The target is a DUF4286 family protein from Bacteroidota, with this sequence: MYLYNITYLVSHDIEQDWMRWMKELHVPEMLSTELFTHYRIMRLIEVDQTEGITYAFQFYIEKSVDYKKYISDFAPALRQKAIEKWGDQVVAFRTLMETVQ

The site is a stretch of beta sheet with a neighboring helix and loops. The binder is a nanobody, which starts as: AVQLQASGGGFVQPGGSLRLSCAASGFTFRRGILGWFRQAPGKEREFVSYIDLIFDITYYADSVKGRFTISRDNSKNTVYLQMNSLRAEDTATYYCAKMLDPDDTSPNSPNNYWGQGTQVTVSS

Structure prediction before any mutation:
Amino acid sequence: MYLYNITYLVSHDIEQDWMRWMKELHVPEMLSTELFTHYRIMRLIEVDQTEGITYAFQFYIEKSVDYKKYISDFAPALRQKAIEKWGDQVVAFRTLMETVQ
Amino acid sequence: AVQLQASGGGFVQPGGSLRLSCAASGFTFRRGILGWFRQAPGKEREFVSYIDLIFDITYYADSVKGRFTISRDNSKNTVYLQMNSLRAEDTATYYCAKMLDPDDTSPNSPNNYWGQGTQVTVSS
Repeated sequence: MYLYNITYLVSHDIEQDWMRWMKELHVPEMLSTELFTHYRIMRLIEVDQTEGITYAFQFYIEKSVDYKKYISDFAPALRQKAIEKWGDQVVAFRTLMETVQ
Repeated sequence: AVQLQASGGGFVQPGGSLRLSCAASGFTFRRGILGWFRQAPGKEREFVSYIDLIFDITYYADSVKGRFTISRDNSKNTVYLQMNSLRAEDTATYYCAKMLDPDDTSPNSPNNYWGQGTQVTVSS
């Protein structure tokens, strides 16, 4: 089991519109690839919020081949749509984790 | 408009050091991802290093890891590339870029904003 974690810093100006867009459009499009089993949204607390609100979108993946397929076949187009809509008002940091216990 | 001013290039002997500077404007610096790329004559532009100013993450191409250090000065809206232990193969024009996606280090990414380059020549 793998966890594909995306940490987003989202400007205060756009946060509500961005969260709605994420839940209604972007995440549904990611899930439509059928490469993720489920996902979770976490908000980081006790962090510097001067530049925005920080969220972790955690996508669960059963097999490493599913992650590789997502990155090669789907991620470029999906990331480009997000960049075109939000520009630098959203900054992302992406990590892949595997279960240790 | 995004503006990036690269400077600090020059001539140096193998084993020497140089520090490049990239002064940035036209965007919120503290939210920026700034990278260095280089292009040797007759070769494609290649990624060197980036710094993510939001998450305090630095990343280096394998060819420069351990020799080059990227850093920032927020008060001057400037990123630096300290290049140590220089080799002939480091000879190139070095470009500063504002990146939108740290996971896309392709020199062909349509989302990068480019400054003018600064020449680094390492010759014995």

Numbering runs sequentially along each chain, without an antibody scheme. The target's strands present Thr7, Leu9, Val91, Phe93 and Arg94, its helix Arg79, Gln80 and Ile83, and its loops the acidic Asp48, Glu51 and Asp88. Each mutant is compared with the reference, meaning the best design so far. No affinity has been measured here, so structures and outcomes alike are predictions.

Changing phenylalanine 27 to isoleucine in CDR1 is expected to hurt. Phe27 only grazes the target's Asp88, and the mutant cannot be placed on the target reliably, so the contacts leave the loss unexplained. The ring may help shape the loop.

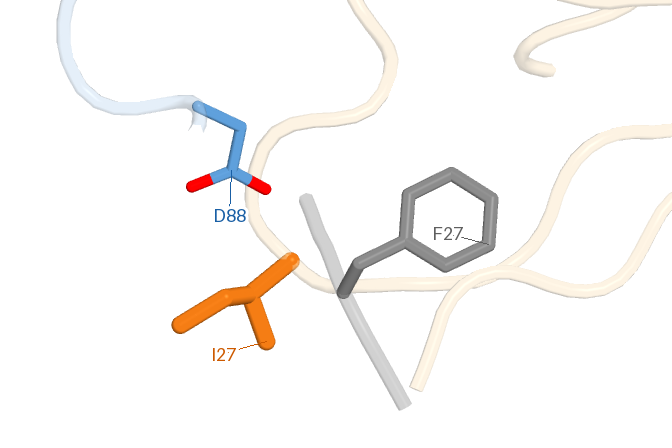
Phenylalanine 27 to isoleucine near target Asp88, with the old side chain gray, the new one orange and the target blue. The close-ups each come from a single predicted structure, whose polar contacts are dashed; the description keeps to bonds found in a majority of the models.

Asparagine 112 to isoleucine in CDR3 is computed to be favorable and becomes the reference. Neither residue holds a lasting contact with the target, so any benefit is presumably indirect, perhaps through the conformation of CDR3.

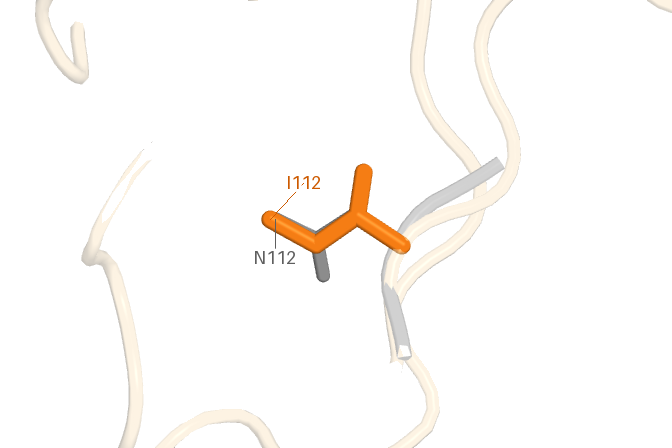
Asparagine 112 to isoleucine, with no target residue close enough to draw.

With aspartate 101 to alanine, also in CDR3, the nanobody is far less likely to bind, by the model. Asp101 rests against the target's Ile83 and forms a salt bridge with its Arg94. The mutant has no dependable pose, but a methyl group cannot pair with arginine, which is the likely cost.

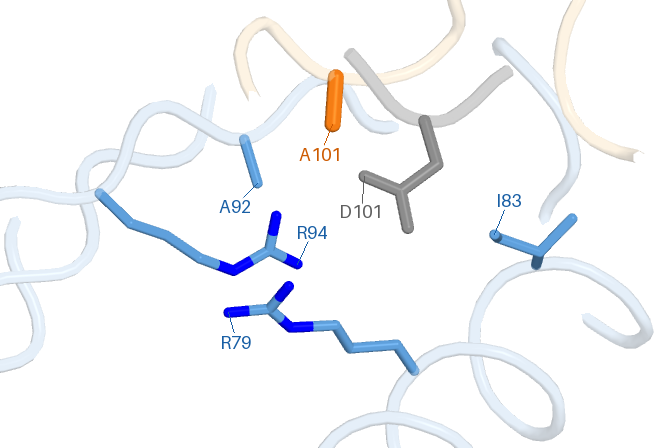
Aspartate 101 to alanine, beside target Arg79, Ile83, Ala92 and Arg94.

In CDR2, isoleucine 54 to alanine is expected to help greatly, and it is carried forward. Ile54 lies against the target's Leu9, Glu51 and Val91, whereas alanine reaches only Val91. The binder's Arg31 now settles against Leu9 and Ser11 and forms a salt bridge with Glu51, giving up hydrogen bonds to Ser11 and the Gln89 backbone. The isoleucine seems to crowd a spot that its neighbor can use better.

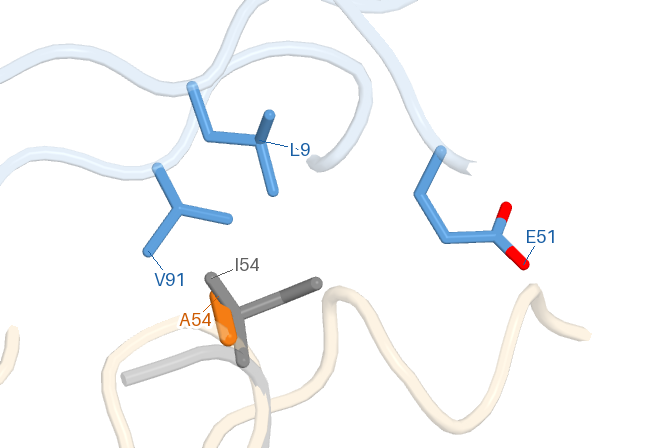
Isoleucine 54 to alanine, with target Leu9, Glu51 and Val91.

Next door, leucine 53 to isoleucine leaves the prediction about the same and is not kept. Neither isomer engages the target consistently, so moving the branch point has little to alter at the interface.

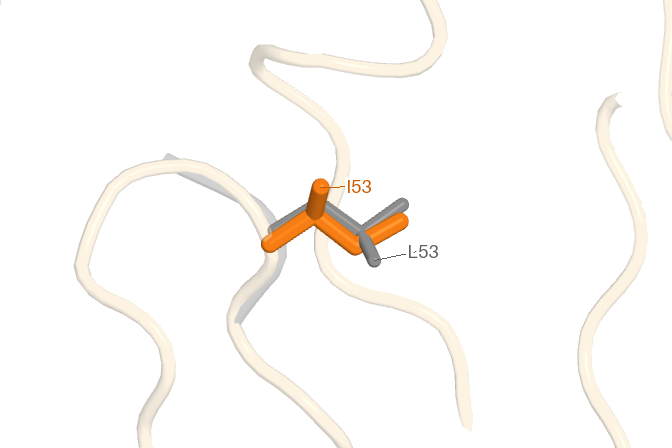
Leucine 53 to isoleucine, with no target residue in drawing range.

Leucine 100 to histidine in CDR3 is computed to be strongly unfavorable. Leucine sits against the target's Ile83 and Asp88, while histidine keeps Ile83 and hydrogen bonds to Asp88. The binder's Asp101 and Asp103 gain salt bridges to target Arg79, but in CDR1, Arg31 loses its packing with target Leu9 and Gln89, and Ile33 leaves target Val91. The added polar contacts apparently cannot make up for a looser fit.

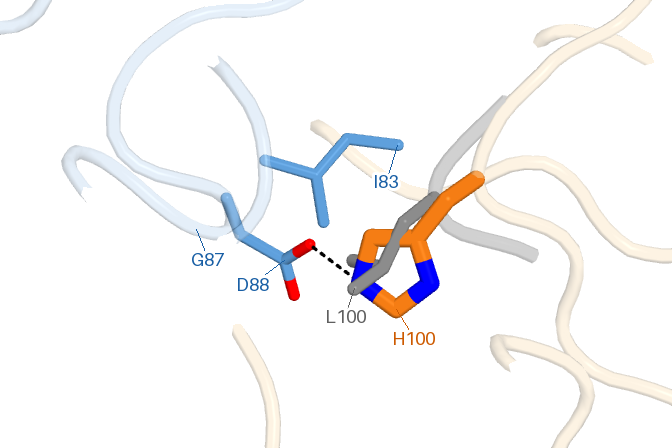
Leucine 100 to histidine, near target Ile83, Gly87 and Asp88.

The CDR3 mutation proline 102 to tyrosine makes binding less likely, by the model. Proline just brushes the target's Ala92, while tyrosine meets Phe93 and hydrogen bonds to the Arg94 backbone, and the binder's Asp103 gains a salt bridge to target Arg79. These gains do not explain the result. Possibly the loop needs proline's rigidity.

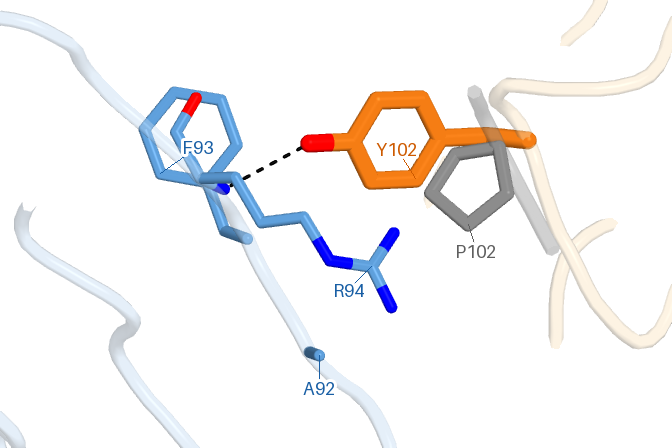
Proline 102 to tyrosine, alongside target Ala92, Phe93 and Arg94.

Lysine 98 to arginine, at the base of CDR3, is expected to hurt badly. Both form a salt bridge with the target's Asp88, but only lysine also packs against it, and the binder's Leu100 loses its own Asp88 contact in the mutant. The charge is unchanged, so the broad guanidinium group probably fits this spot poorly.

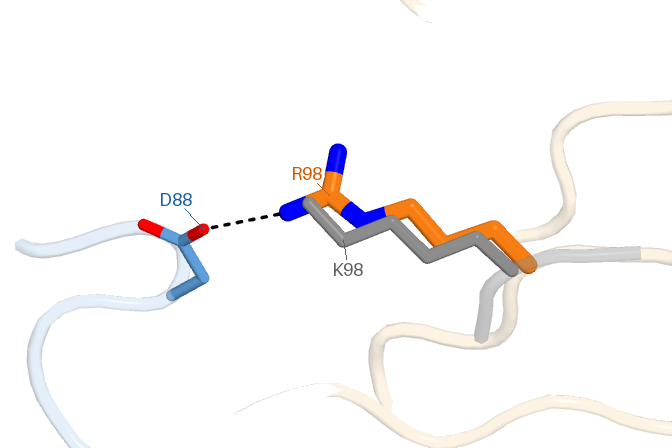
Lysine 98 to arginine, facing target Asp88.

Back in CDR2, alanine 54 to phenylalanine is computed to be unfavorable. The ring trades alanine's contact with target Val91 for Leu9 and Glu51, and the binder's Lys98 stops packing against target Asp88. Isoleucine and phenylalanine both reach Leu9 and Glu51 and both rank below alanine, suggesting that bulk is unwelcome here.

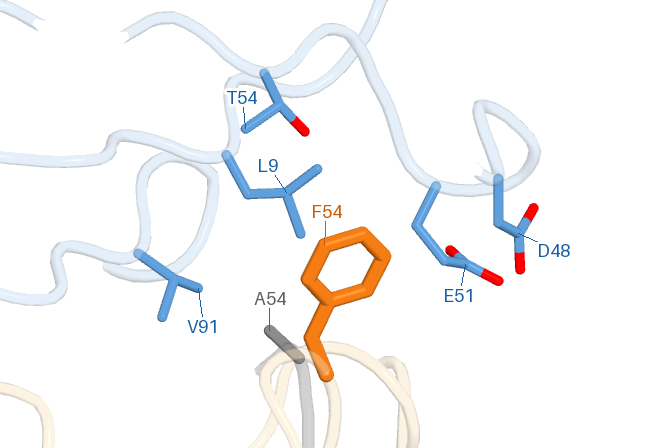
Alanine 54 to phenylalanine, among target Leu9, Asp48, Glu51, Thr54 and Val91.

By the model, arginine 31 to glutamine in CDR1 makes binding much less likely. Arg31 lies along the target's Leu9, Ser11, Gln89 and Val91, hydrogen bonds to the backbones of Glu51 and Asp88, and pairs with the Glu51 carboxylate. No reliable pose emerges for the mutant, but glutamine, shorter and neutral, probably cannot cover all those roles.

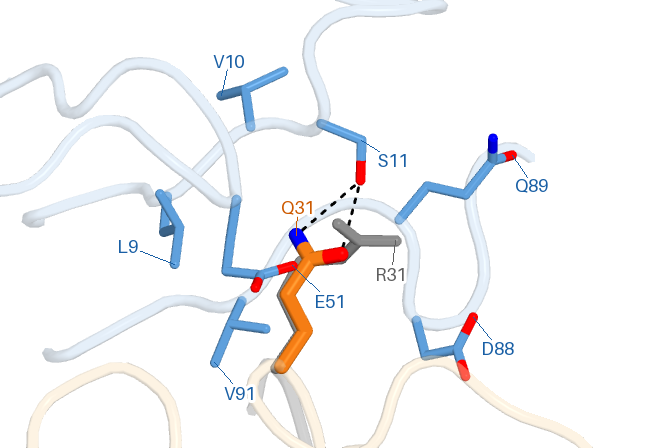
Arginine 31 to glutamine, with target residues including Leu9, Ser11, Glu51 and Asp88.

Asparagine 111 to tyrosine in CDR3 is computed to be very unfavorable. Asparagine hydrogen bonds to Gln80 and touches Ile83 on the target's helix. Tyrosine retains both, adding packing with Gln80 and a hydrogen bond to Glu84, but the salt bridge from binder Asp101 to target Arg94 disappears. Accommodating the ring may pull CDR3 away from that more valuable pairing.

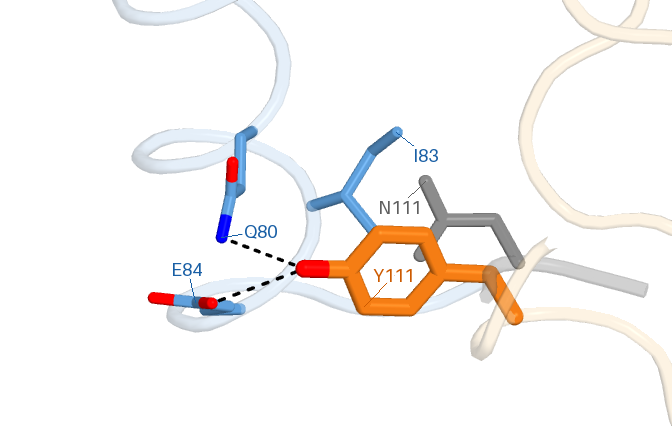
Asparagine 111 to tyrosine, next to target Gln80, Ile83 and Glu84.

Mutating aspartate 52 to isoleucine in CDR2 is expected to help, and this mutant takes over as the reference. Aspartate hardly reaches the target's Val91 and Ala92, whereas isoleucine leans on Phe93, although the binder's Phe55 loses contact with Val91. A hydrocarbon side chain plausibly suits this hydrophobic patch better than a carboxylate, which is costly to shield from water.

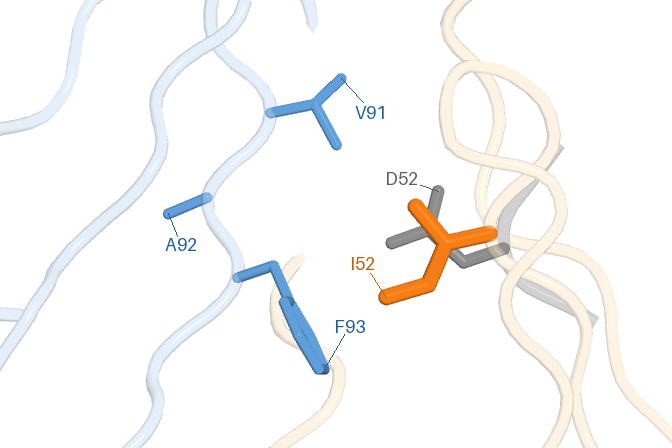
Aspartate 52 to isoleucine, by target Val91, Ala92 and Phe93.

Glycine 32 to alanine in CDR1 is computed to be neutral, so the reference stands. Neither makes a persistent target contact, and the extra methyl appears to be tolerated.

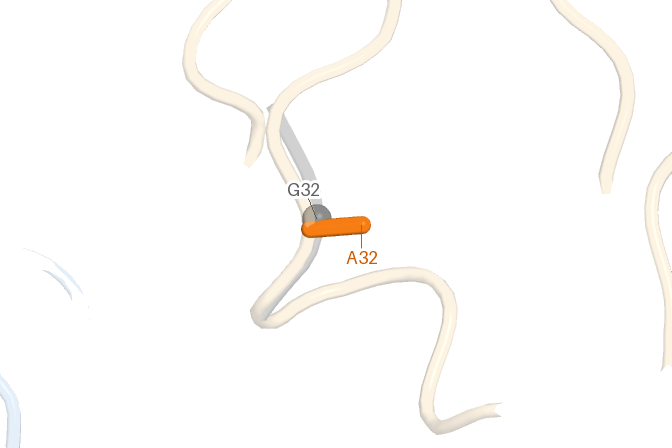
Glycine 32 to alanine, with no target residue near enough to show.

Threonine 28 to serine, also in CDR1, is expected to make little difference and is left out. Threonine skims the target's Glu51, while serine hydrogen bonds to it and the binder's Arg31 gains packing there. A hydrogen bond at the rim may simply replace one to water.

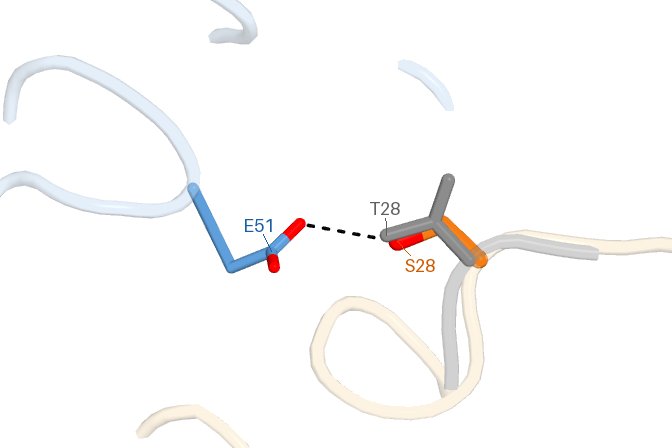
Threonine 28 to serine, near target Glu51.

With serine 106 to aspartate in CDR3, binding is about as likely as before, by the model, and serine stays. Neither has a steady partner on the target, so the new charge seems to go unused.

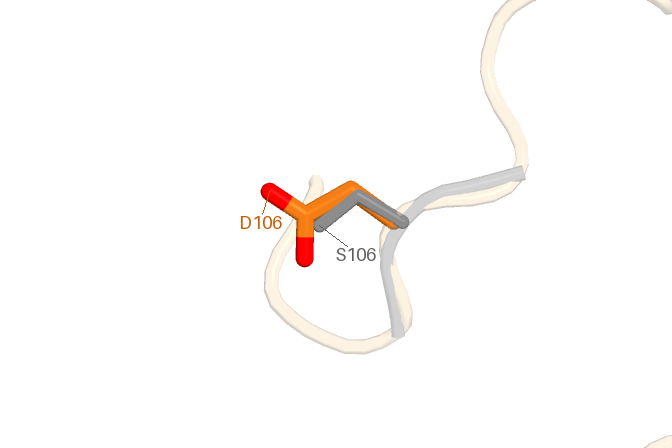
Serine 106 to aspartate, with no target residue close enough to appear.

Leucine 53 to isoleucine, now beside Ile52 in CDR2, is again computed to be neutral and is not adopted. Even with a hydrophobic neighbor, neither side chain settles onto the target.

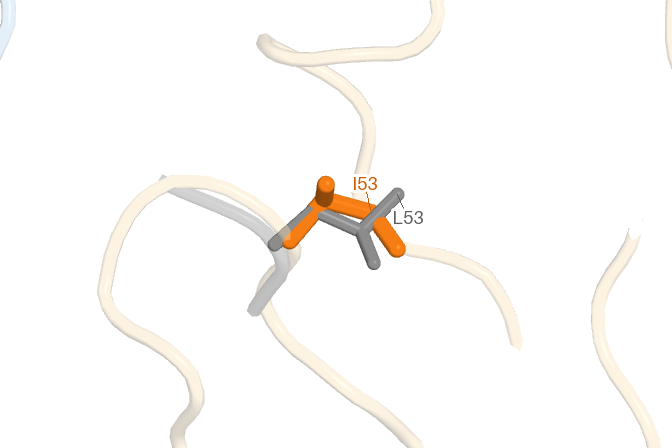
Leucine 53 to isoleucine, with no target residue near enough to draw.

The best design in the series combines aspartate 52 to isoleucine, isoleucine 54 to alanine and asparagine 112 to isoleucine. Its interface is confidently predicted, and by the model it is far more likely to bind than the start. Its sequence is: AVQLQASGGGFVQPGGSLRLSCAASGFTFRRGILGWFRQAPGKEREFVSYIILAFDITYYADSVKGRFTISRDNSKNTVYLQMNSLRAEDTATYYCAKMLDPDDTSPNSPNIYWGQGTQVTVSS

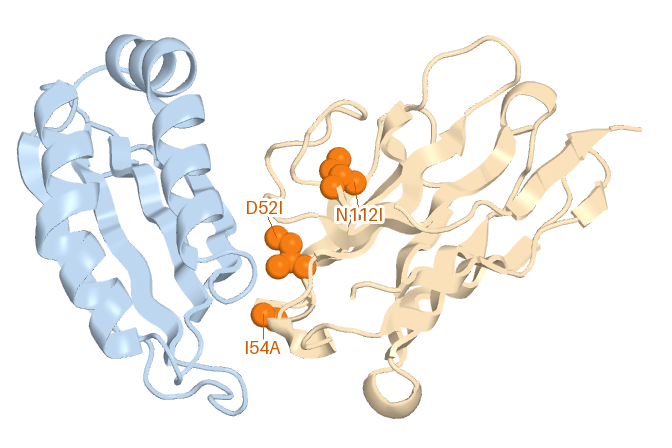
The whole complex, with the target pale blue, the nanobody pale orange and the side chains that differ from the start as orange spheres.

Against this target, the predictions favor a hydrophobic patch surrounded by closely fitted charges. On the sheet, they favor nonpolar binder residues, with Ile52, Phe55 and Ile57 around the target's Phe93 and Ile33 on its Val91. Around these, they favor arginine at 31 for target Glu51 and the nearby backbone, lysine at 98 for target Asp88, and aspartate at 101, joined by Asp103, for target Arg94. Toward the helix, leucine at 100 and a compact asparagine at 111 are preferred, while proline at 102 and isoleucine at 112 are favored for reasons the contacts do not show.

The predictions argue against bulk at binder positions 54 and 111, removing the charge at 31 or 101, arginine at 98, histidine at 100 and isoleucine at 27. They also suggest judging any new contact by what it displaces elsewhere in the interface.